# Side-chain edits in a minibinder against 3-ketoacyl-[acyl-carrier-protein] reductase

The target was the beta subunit of 3-ketoacyl-[acyl-carrier-protein] reductase from placental mammals, possibly a single domain of it.

Target sequence: MDRVCAVFGGSRGIGRAVARLMAQRGYRLAIVARNLQGARAAAGDLGGDHLALSCDVAKEHDVQNTFEEIEKNLGRVNFLVNAAGINRDNLLVRTNAEDMLSQLHTNLLGSMLTCRAAVKTMIKQQAGSIVNVGSVAGVKGSSGQSVYSASKGGLVAFSRSLAKEVARKKIRVNVVAPVK

Starting minibinder, 76 residues: MLELENTDEDDIVFLAPNKFEEFPEDVRKELIKNKGKKIKGKFKDMDLVLELLEKIEHEGSIIYVVNVRLMTEKDQ

Here is the predicted structure of the unmutated complex.
């Protein structure tokens, strides 16, 4: 009966709030963040027996290792929340390529990698739910956020395609675009 | 735009304000007033059991987290 929820970006912000709610609903949480100390603090604040892990979602090996640790300690992931993301706001003409790539890699590639890992196990279970935290900037755009908007717009398109691909496997994929 | 595939099983749905506003105004007001309690409501010919679990606010961003299932004859 154990239900396992993995929250990437779960140490702060929307991810932490979602993690707390899911814990209250009886989920065992894996709180995953770049900073392990932050993940540990957030997991500790939930009470109970939750897992804290460090992961750079932009690195395929880190994501693979993270899902292996979750399965070893908690079991198969039933619910995935992708809330990891970064902003490097600037006018496009002032944005260097490193900041372009870091946003695309963390906000978009990272969600693709975590989704791939989750879907592999959710297909075996014929059950699962994925929530990708987008942004209204990815739908409407926002001045000074062109690369960020691209990463979040790509996440919307990716999420919609994946949802159609896995619907027959009883896996739900949704993107939520919070409004400021 | 709620998509429900289970007959009796609760589902946790994350809604941006524009999606939450797709519920009729009376349903939204009842959900907010009765946060944490199940209510009955209608949406596009669907009879639903609904529960507002949380309104997550962070840096001006809002997400409504709602527990949803289809109403059954047992609920009457």
């Amino acid at each position: 009966m154990d239900r396992v929820c993995a929250v990437f970006g779960g140490s702060r912000g929307i991810g932490r709030a979602v993690a707390r709610l899911m814990a209250q609903r009886g989920y065992r949480l894996a709180i995953v963040a770049r900073n392990l100390q932050g993940a540990r603090a957030a997991a500790g604040d939930l009470g109970g027996d939750h897992l804290a892990l460090s992961c750079d979602v932009a690195k395929e090996h880190d994501v693979q290792n993270t899902f292996e640790e979750i399965e070893k300690n908690l079991g198969r992931v039933n619910f995935l929340v992708n809330a990891a993301g970064i902003n490097r706001d600037n006018l496009l003409v002032r944005t260097n390529a490193e900041d372009m790539l870091s946003q695309l890699h963390t906000n978009l590639l990272g969600s693709m990698l975590t989704c791939r890992a989750a879907v592999k196990t959710m297909i075996k279970q014929q059950a699962g739910s994925i929530v990708n935290v987008g942004s209204v900037a990815g739908v409407k755009g926002s001045s000074g956020q062109s690369v960020y908007s691209a990463s979040k717009g790509g996440l919307v398109a990716f999420s919609r395609s994946l949802a159609k691909e896995v619907a027959r496997k009883k896996i739900r994929v949704n993107v939520v675009a919070p409004v400021k | 735009m709620l998509e429900l595939e289970n007959t009796d099983e609760d589902d946790i749905v994350f809604l941006a304000p524009n999606k939450f506003e797709e519920f009729p105004e009376d349903v939204r007001k009842e959900l907010i007033k009765n946060k944490g309690k199940k209510i009955k409501g209608k949406f596009k010919d669907m009879d639903l059991v609904l529960e507002l679990l949380e309104k997550i606010e962070h840096e001006g961003s809002i997400i409504y987290v709602v527990n949803v299932r289809l109403m059954t004859e047992k609920d009457q």

The target site combined a helical face (I14, A17, V18, L21, M22, R25), strand residues (including F79, V131, R172 and V176) and a loop running from A177 to K180. It was largely hydrophobic, with positive charges at R25, R172 and K180. The binder met it mainly through strands 1, 3 and 4.

All structures and binding outcomes here were computed, and none was measured. Each mutant was built from and compared with the reference, the best design up to that point.

## 1. S61->P

S61->P was predicted to be harmful. The serine, in binder strand 4, had lightly brushed target I14, P178, V179 and K180, and the mutant could not be placed reliably on the target. Proline restricts the backbone and lacks an amide hydrogen, so it may have distorted the strand where binder I62 hydrogen-bonded to target V179.

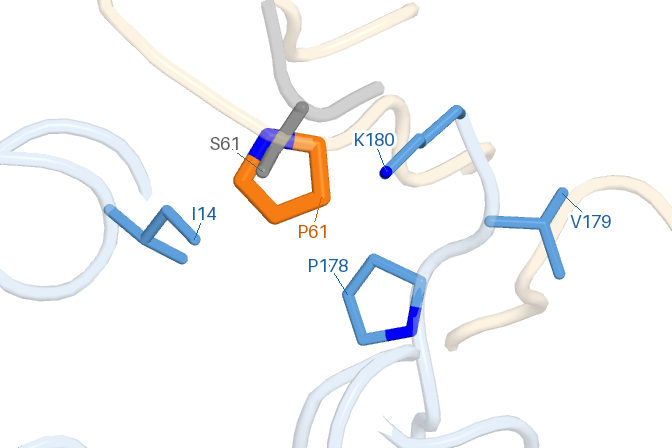
S61->P beside target I14, P178, V179 and K180, with the old side chain gray, the new one orange and target residues blue. Throughout, dashed lines are the polar contacts of just the one model drawn; the discussion ignores those that don't recur across predictions.

## 2. I12->T

With I12->T, predicted binding was unchanged. The strand 1 isoleucine had rested against target M22 and R25, whereas threonine only grazed target F79. A smaller, uncharged, branched side chain was apparently tolerated, and the starting design remained the reference.

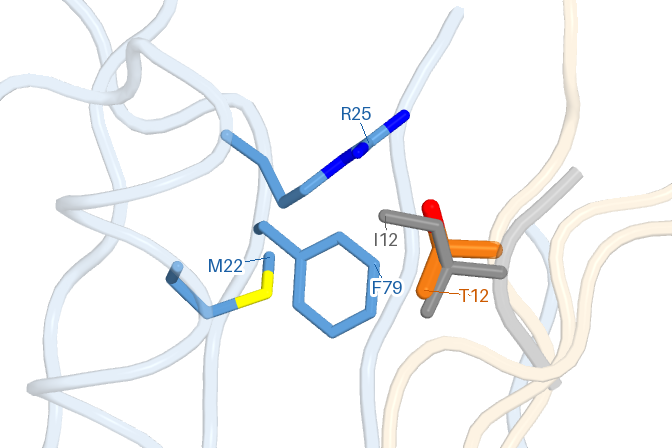
I12->T with target M22, R25 and F79.

## 3. V13->Y

V13->Y gave a better predicted binder and became the reference. Valine, in strand 1, had no lasting target contact. Tyrosine lay against target R172, and binder I12 gained a backbone hydrogen bond to that arginine. Aromatic rings pair well with arginine's flat guanidinium group, which may have steadied the strand.

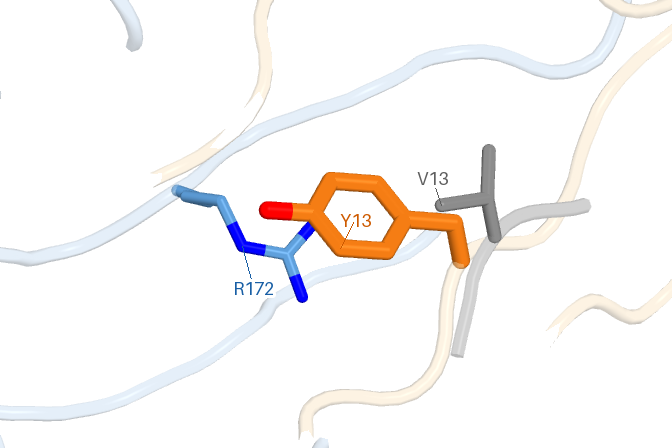
V13->Y beside target R172.

## 4. E54->G

E54->G improved predicted binding and was kept. The strand 3 glutamate had leaned on target L21. Glycine hardly reached that leucine, but binder I56 now met it. Exchanging a charged neighbor for a nonpolar one plausibly suited this hydrophobic spot.

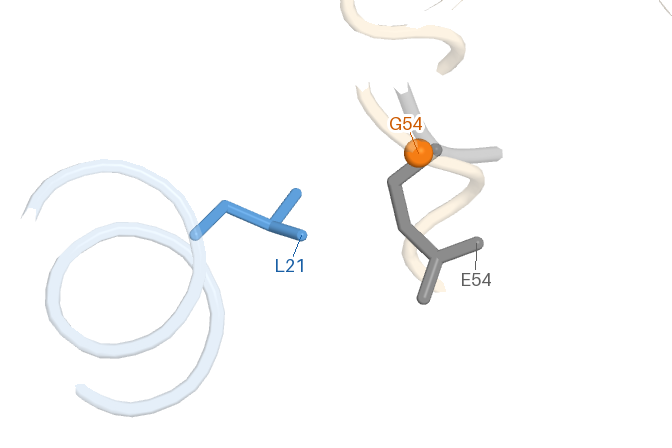
E54->G beside target L21.

## 5. D11->Q

D11->Q was predicted to be helpful and was carried forward. In strand 1, aspartate had formed a salt bridge with target R172 and a hydrogen bond to target S129. Glutamine made only a hydrogen bond to R172. Its longer, neutral side chain may have fitted more comfortably, though the contacts alone did not explain the gain.

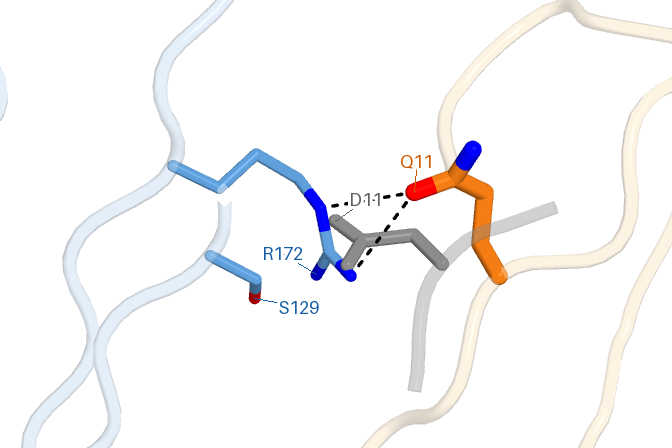
D11->Q with target S129 and R172.

## 6. G54->Y + I56->Y

The mutant G54->Y + I56->Y was predicted to bind far more weakly. In strand 3, I56 had covered target A17, V18 and L21, while G54 skimmed L21. With both tyrosines, no dependable binding arrangement emerged. The rings may have crowded the target helix, but neither edit could be blamed individually.

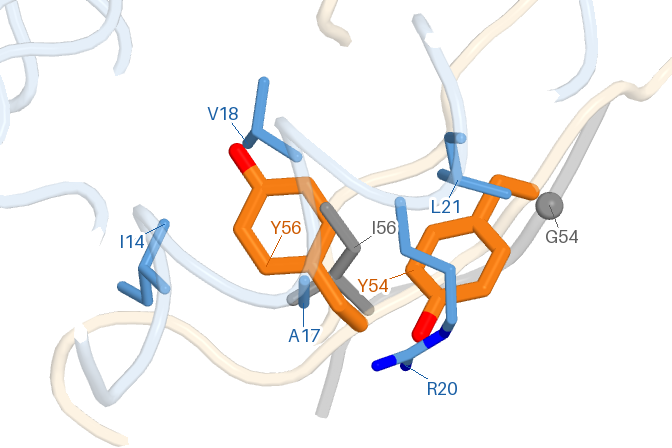
G54->Y + I56->Y, overlaid on the reference pose, with target I14, A17, V18, R20 and L21.

## 7. I12->D

I12->D greatly reduced predicted binding. Isoleucine had nestled among target M22, Y27 and F79. Aspartate gave up these contacts, kept the backbone hydrogen bond to target R172 and formed a salt bridge with target R25. Binder E51 lost its own bridge to R25 and binder I63 left target I14, although binder F14 reached target M22.

Since threonine had been tolerated, the likely problem was a charge beside a hydrophobic patch, with the new salt bridge merely replacing another.

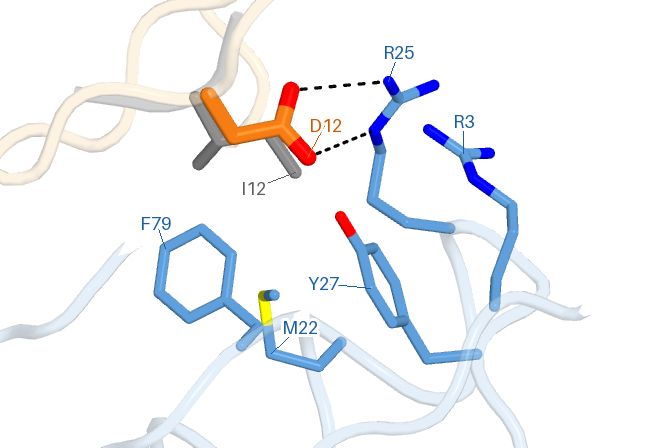
I12->D with target R3, M22, R25, Y27 and F79.

## 8. I62->Q

I62->Q was predicted to be harmless, and was not kept. The strand 4 isoleucine had made glancing contact with target P178 and V179, and glutamine brushed only P178. This side chain probably contributed little to the interface.

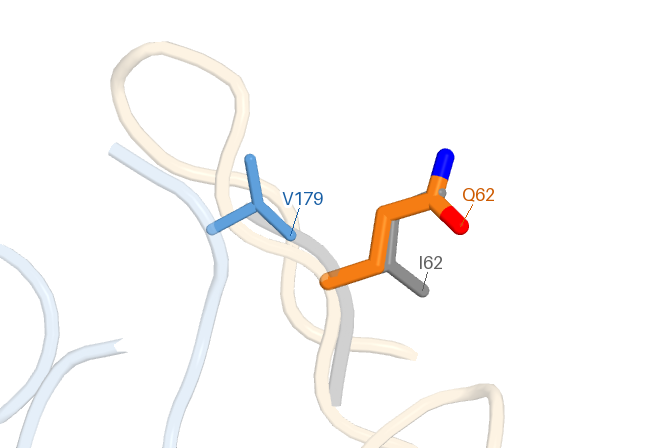
I62->Q beside target V179.

## 9. L53->Y

L53->Y left predicted binding essentially unchanged, so the reference stood. Both side chains lay against target R25 from strand 3, suggesting that either an aliphatic or an aromatic surface could accompany the long arginine.

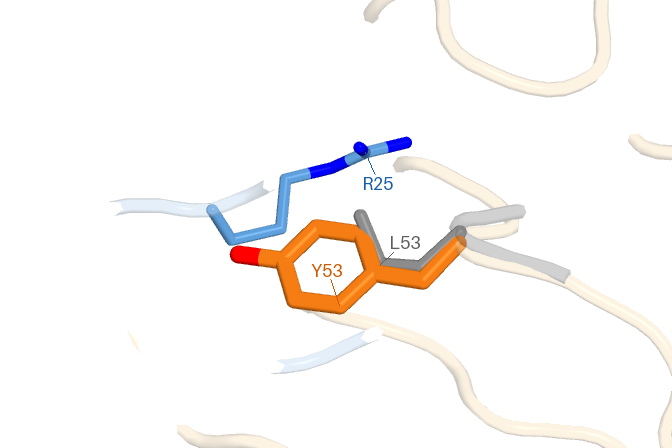
L53->Y beside target R25.

## 10. Q11->L + F14->D

Q11->L + F14->D made a much poorer predicted binder. In strand 1, Q11 had hydrogen-bonded to target R172, and F14 had sat against target V18, F79 and V131. The mutant had no trustworthy placement. Leucine's side chain cannot hydrogen-bond, and aspartate would bring charge into a hydrophobic cluster. The latter seemed the likelier cause, but the edits were not separated.

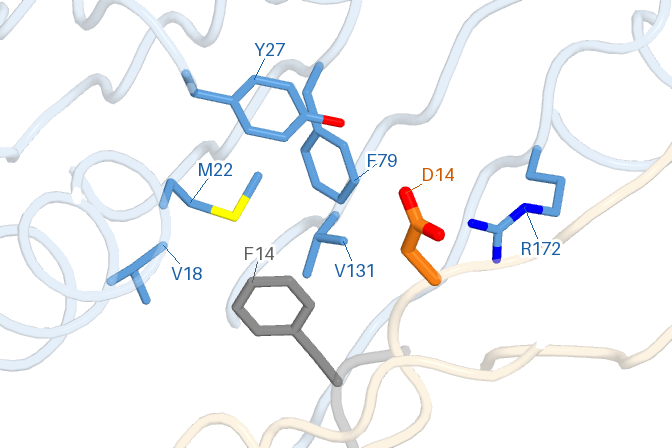
F14->D, overlaid on the reference pose, with target V18, M22, Y27, F79, V131 and R172.

## 11. G60->D

Predicted binding was unchanged by G60->D. The loop glycine had scarcely met target V179 and K180, while aspartate rested on K180 and formed a backbone-to-backbone hydrogen bond with it. Losing glycine's flexibility may have offset these contacts. The reference kept glycine.

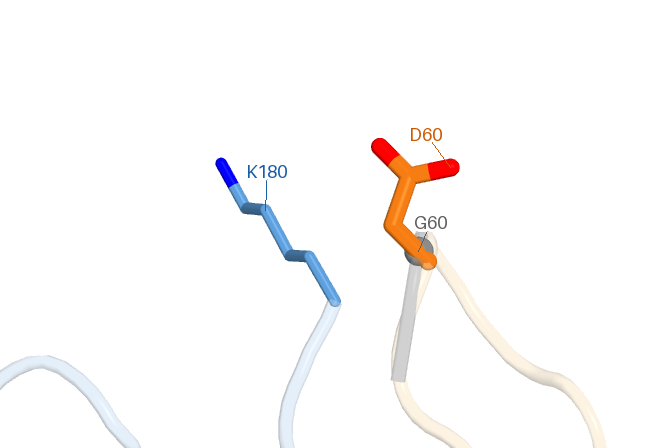
G60->D beside target K180.

## 12. I63->F

I63->F was predicted to be harmless but was not adopted. Either residue in strand 4 contacted target I14, V176 and P178, so this nonpolar patch seemed to have room for a ring. Elsewhere, binder Q11 gained hydrogen bonds to target S129 and the backbones of target K170 and R172, while binder E51 lost its salt bridge with target R25.

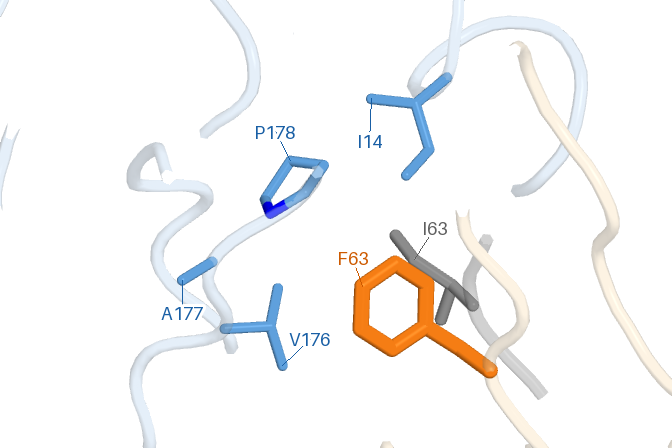
I63->F with target I14, V176, A177 and P178.

## 13. I56->R

I56->R reduced predicted binding. From strand 3, arginine still met target A17 and L21 but traded target V18 for I14. Binder H58 shifted from target G13 to V133, and binder E59 gained hydrogen bonds to target S135 and Y148. These additions apparently could not repay the cost of a long, charged side chain on the hydrophobic helix face.

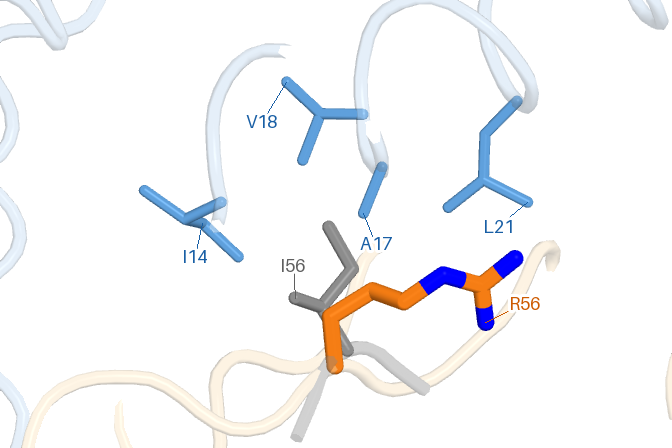
I56->R with target I14, A17, V18 and L21.

## 14. V65->A

The V65->A mutant was predicted to bind more tightly and became the reference. Alanine preserved the strand 4 contact with target L21, while binder Q11 settled against target R172 and binder F14 reached target M22. As at binder position 54, less bulk near L21 may have let the surfaces fit more closely.

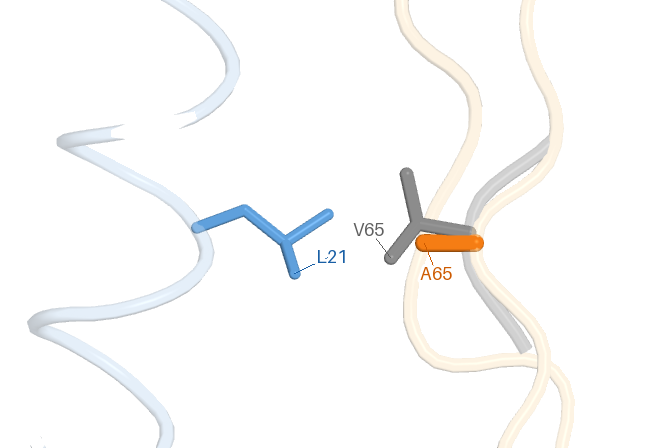
V65->A beside target L21.

## 15. N6->P + P17->A

N6->P + P17->A improved predicted binding, and both edits were kept. In the reference, neither loop residue N6 nor helix 1 residue P17 had held a steady target contact. P6 still had none, and the binder's new A17 just grazed target V179. Binder N18 now pressed on V179 and binder S61 on target V179 and K180, while binder E5 lost contact with target R172.

Altered backbone preferences may have seated the binder better against the target loop, but neither edit could be credited alone.

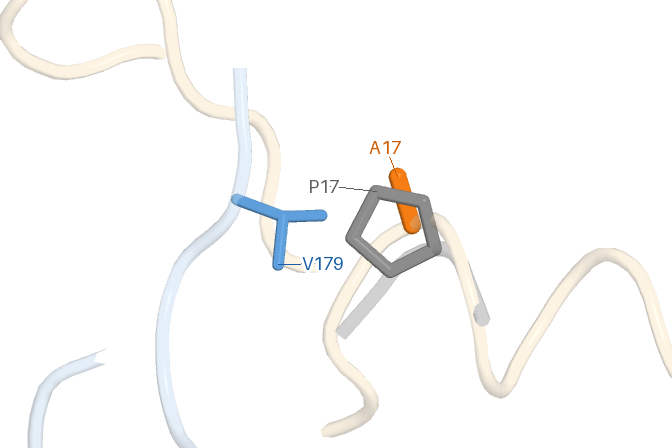
P17->A beside target V179.

## The final design

The best design carried N6->P + D11->Q + V13->Y + P17->A + E54->G + V65->A. It was a far better predicted binder than the start, with a confidently modelled interface.

Final sequence: MLELEPTDEDQIYFLAANKFEEFPEDVRKELIKNKGKKIKGKFKDMDLVLELLGKIEHEGSIIYAVNVRLMTEKDQ

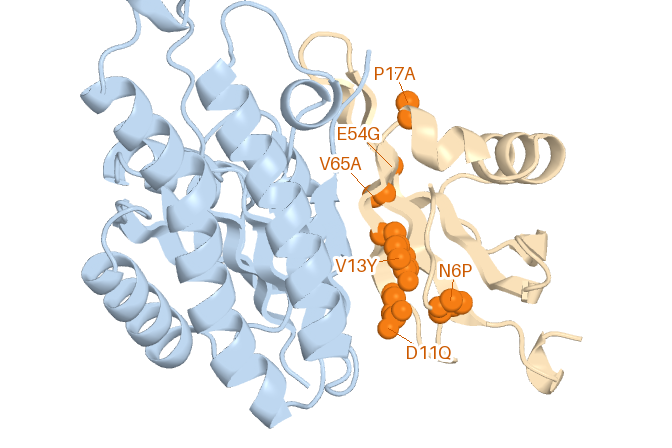
The final complex, with the target pale blue, the binder pale orange and side chains that differ from the start as orange spheres.

## What this target wants from a binder

The predictions favored a hydrophobic center: binder F14 against target V18, F79 and V131, binder I56 on the target helix, and isoleucine or phenylalanine at binder position 63 against target I14, V176 and P178. Binder position 12 accepted isoleucine or threonine, and small residues at 54 and 65 did best beside target L21.

Around that center, they favored binder Q11 and Y13 at target R172, and accepted leucine or tyrosine at binder position 53 beside target R25. The target loop was held by binder N18, S61 and the backbone of I62, with binder P6 and A17 favored as a pair.

They disfavored aspartate at binder position 12, arginine at 56, proline at 61, paired tyrosines at 54 and 56, and leucine at 11 combined with aspartate at 14. Extra polar contacts did not rescue predicted binding when charge was placed against the hydrophobic surface.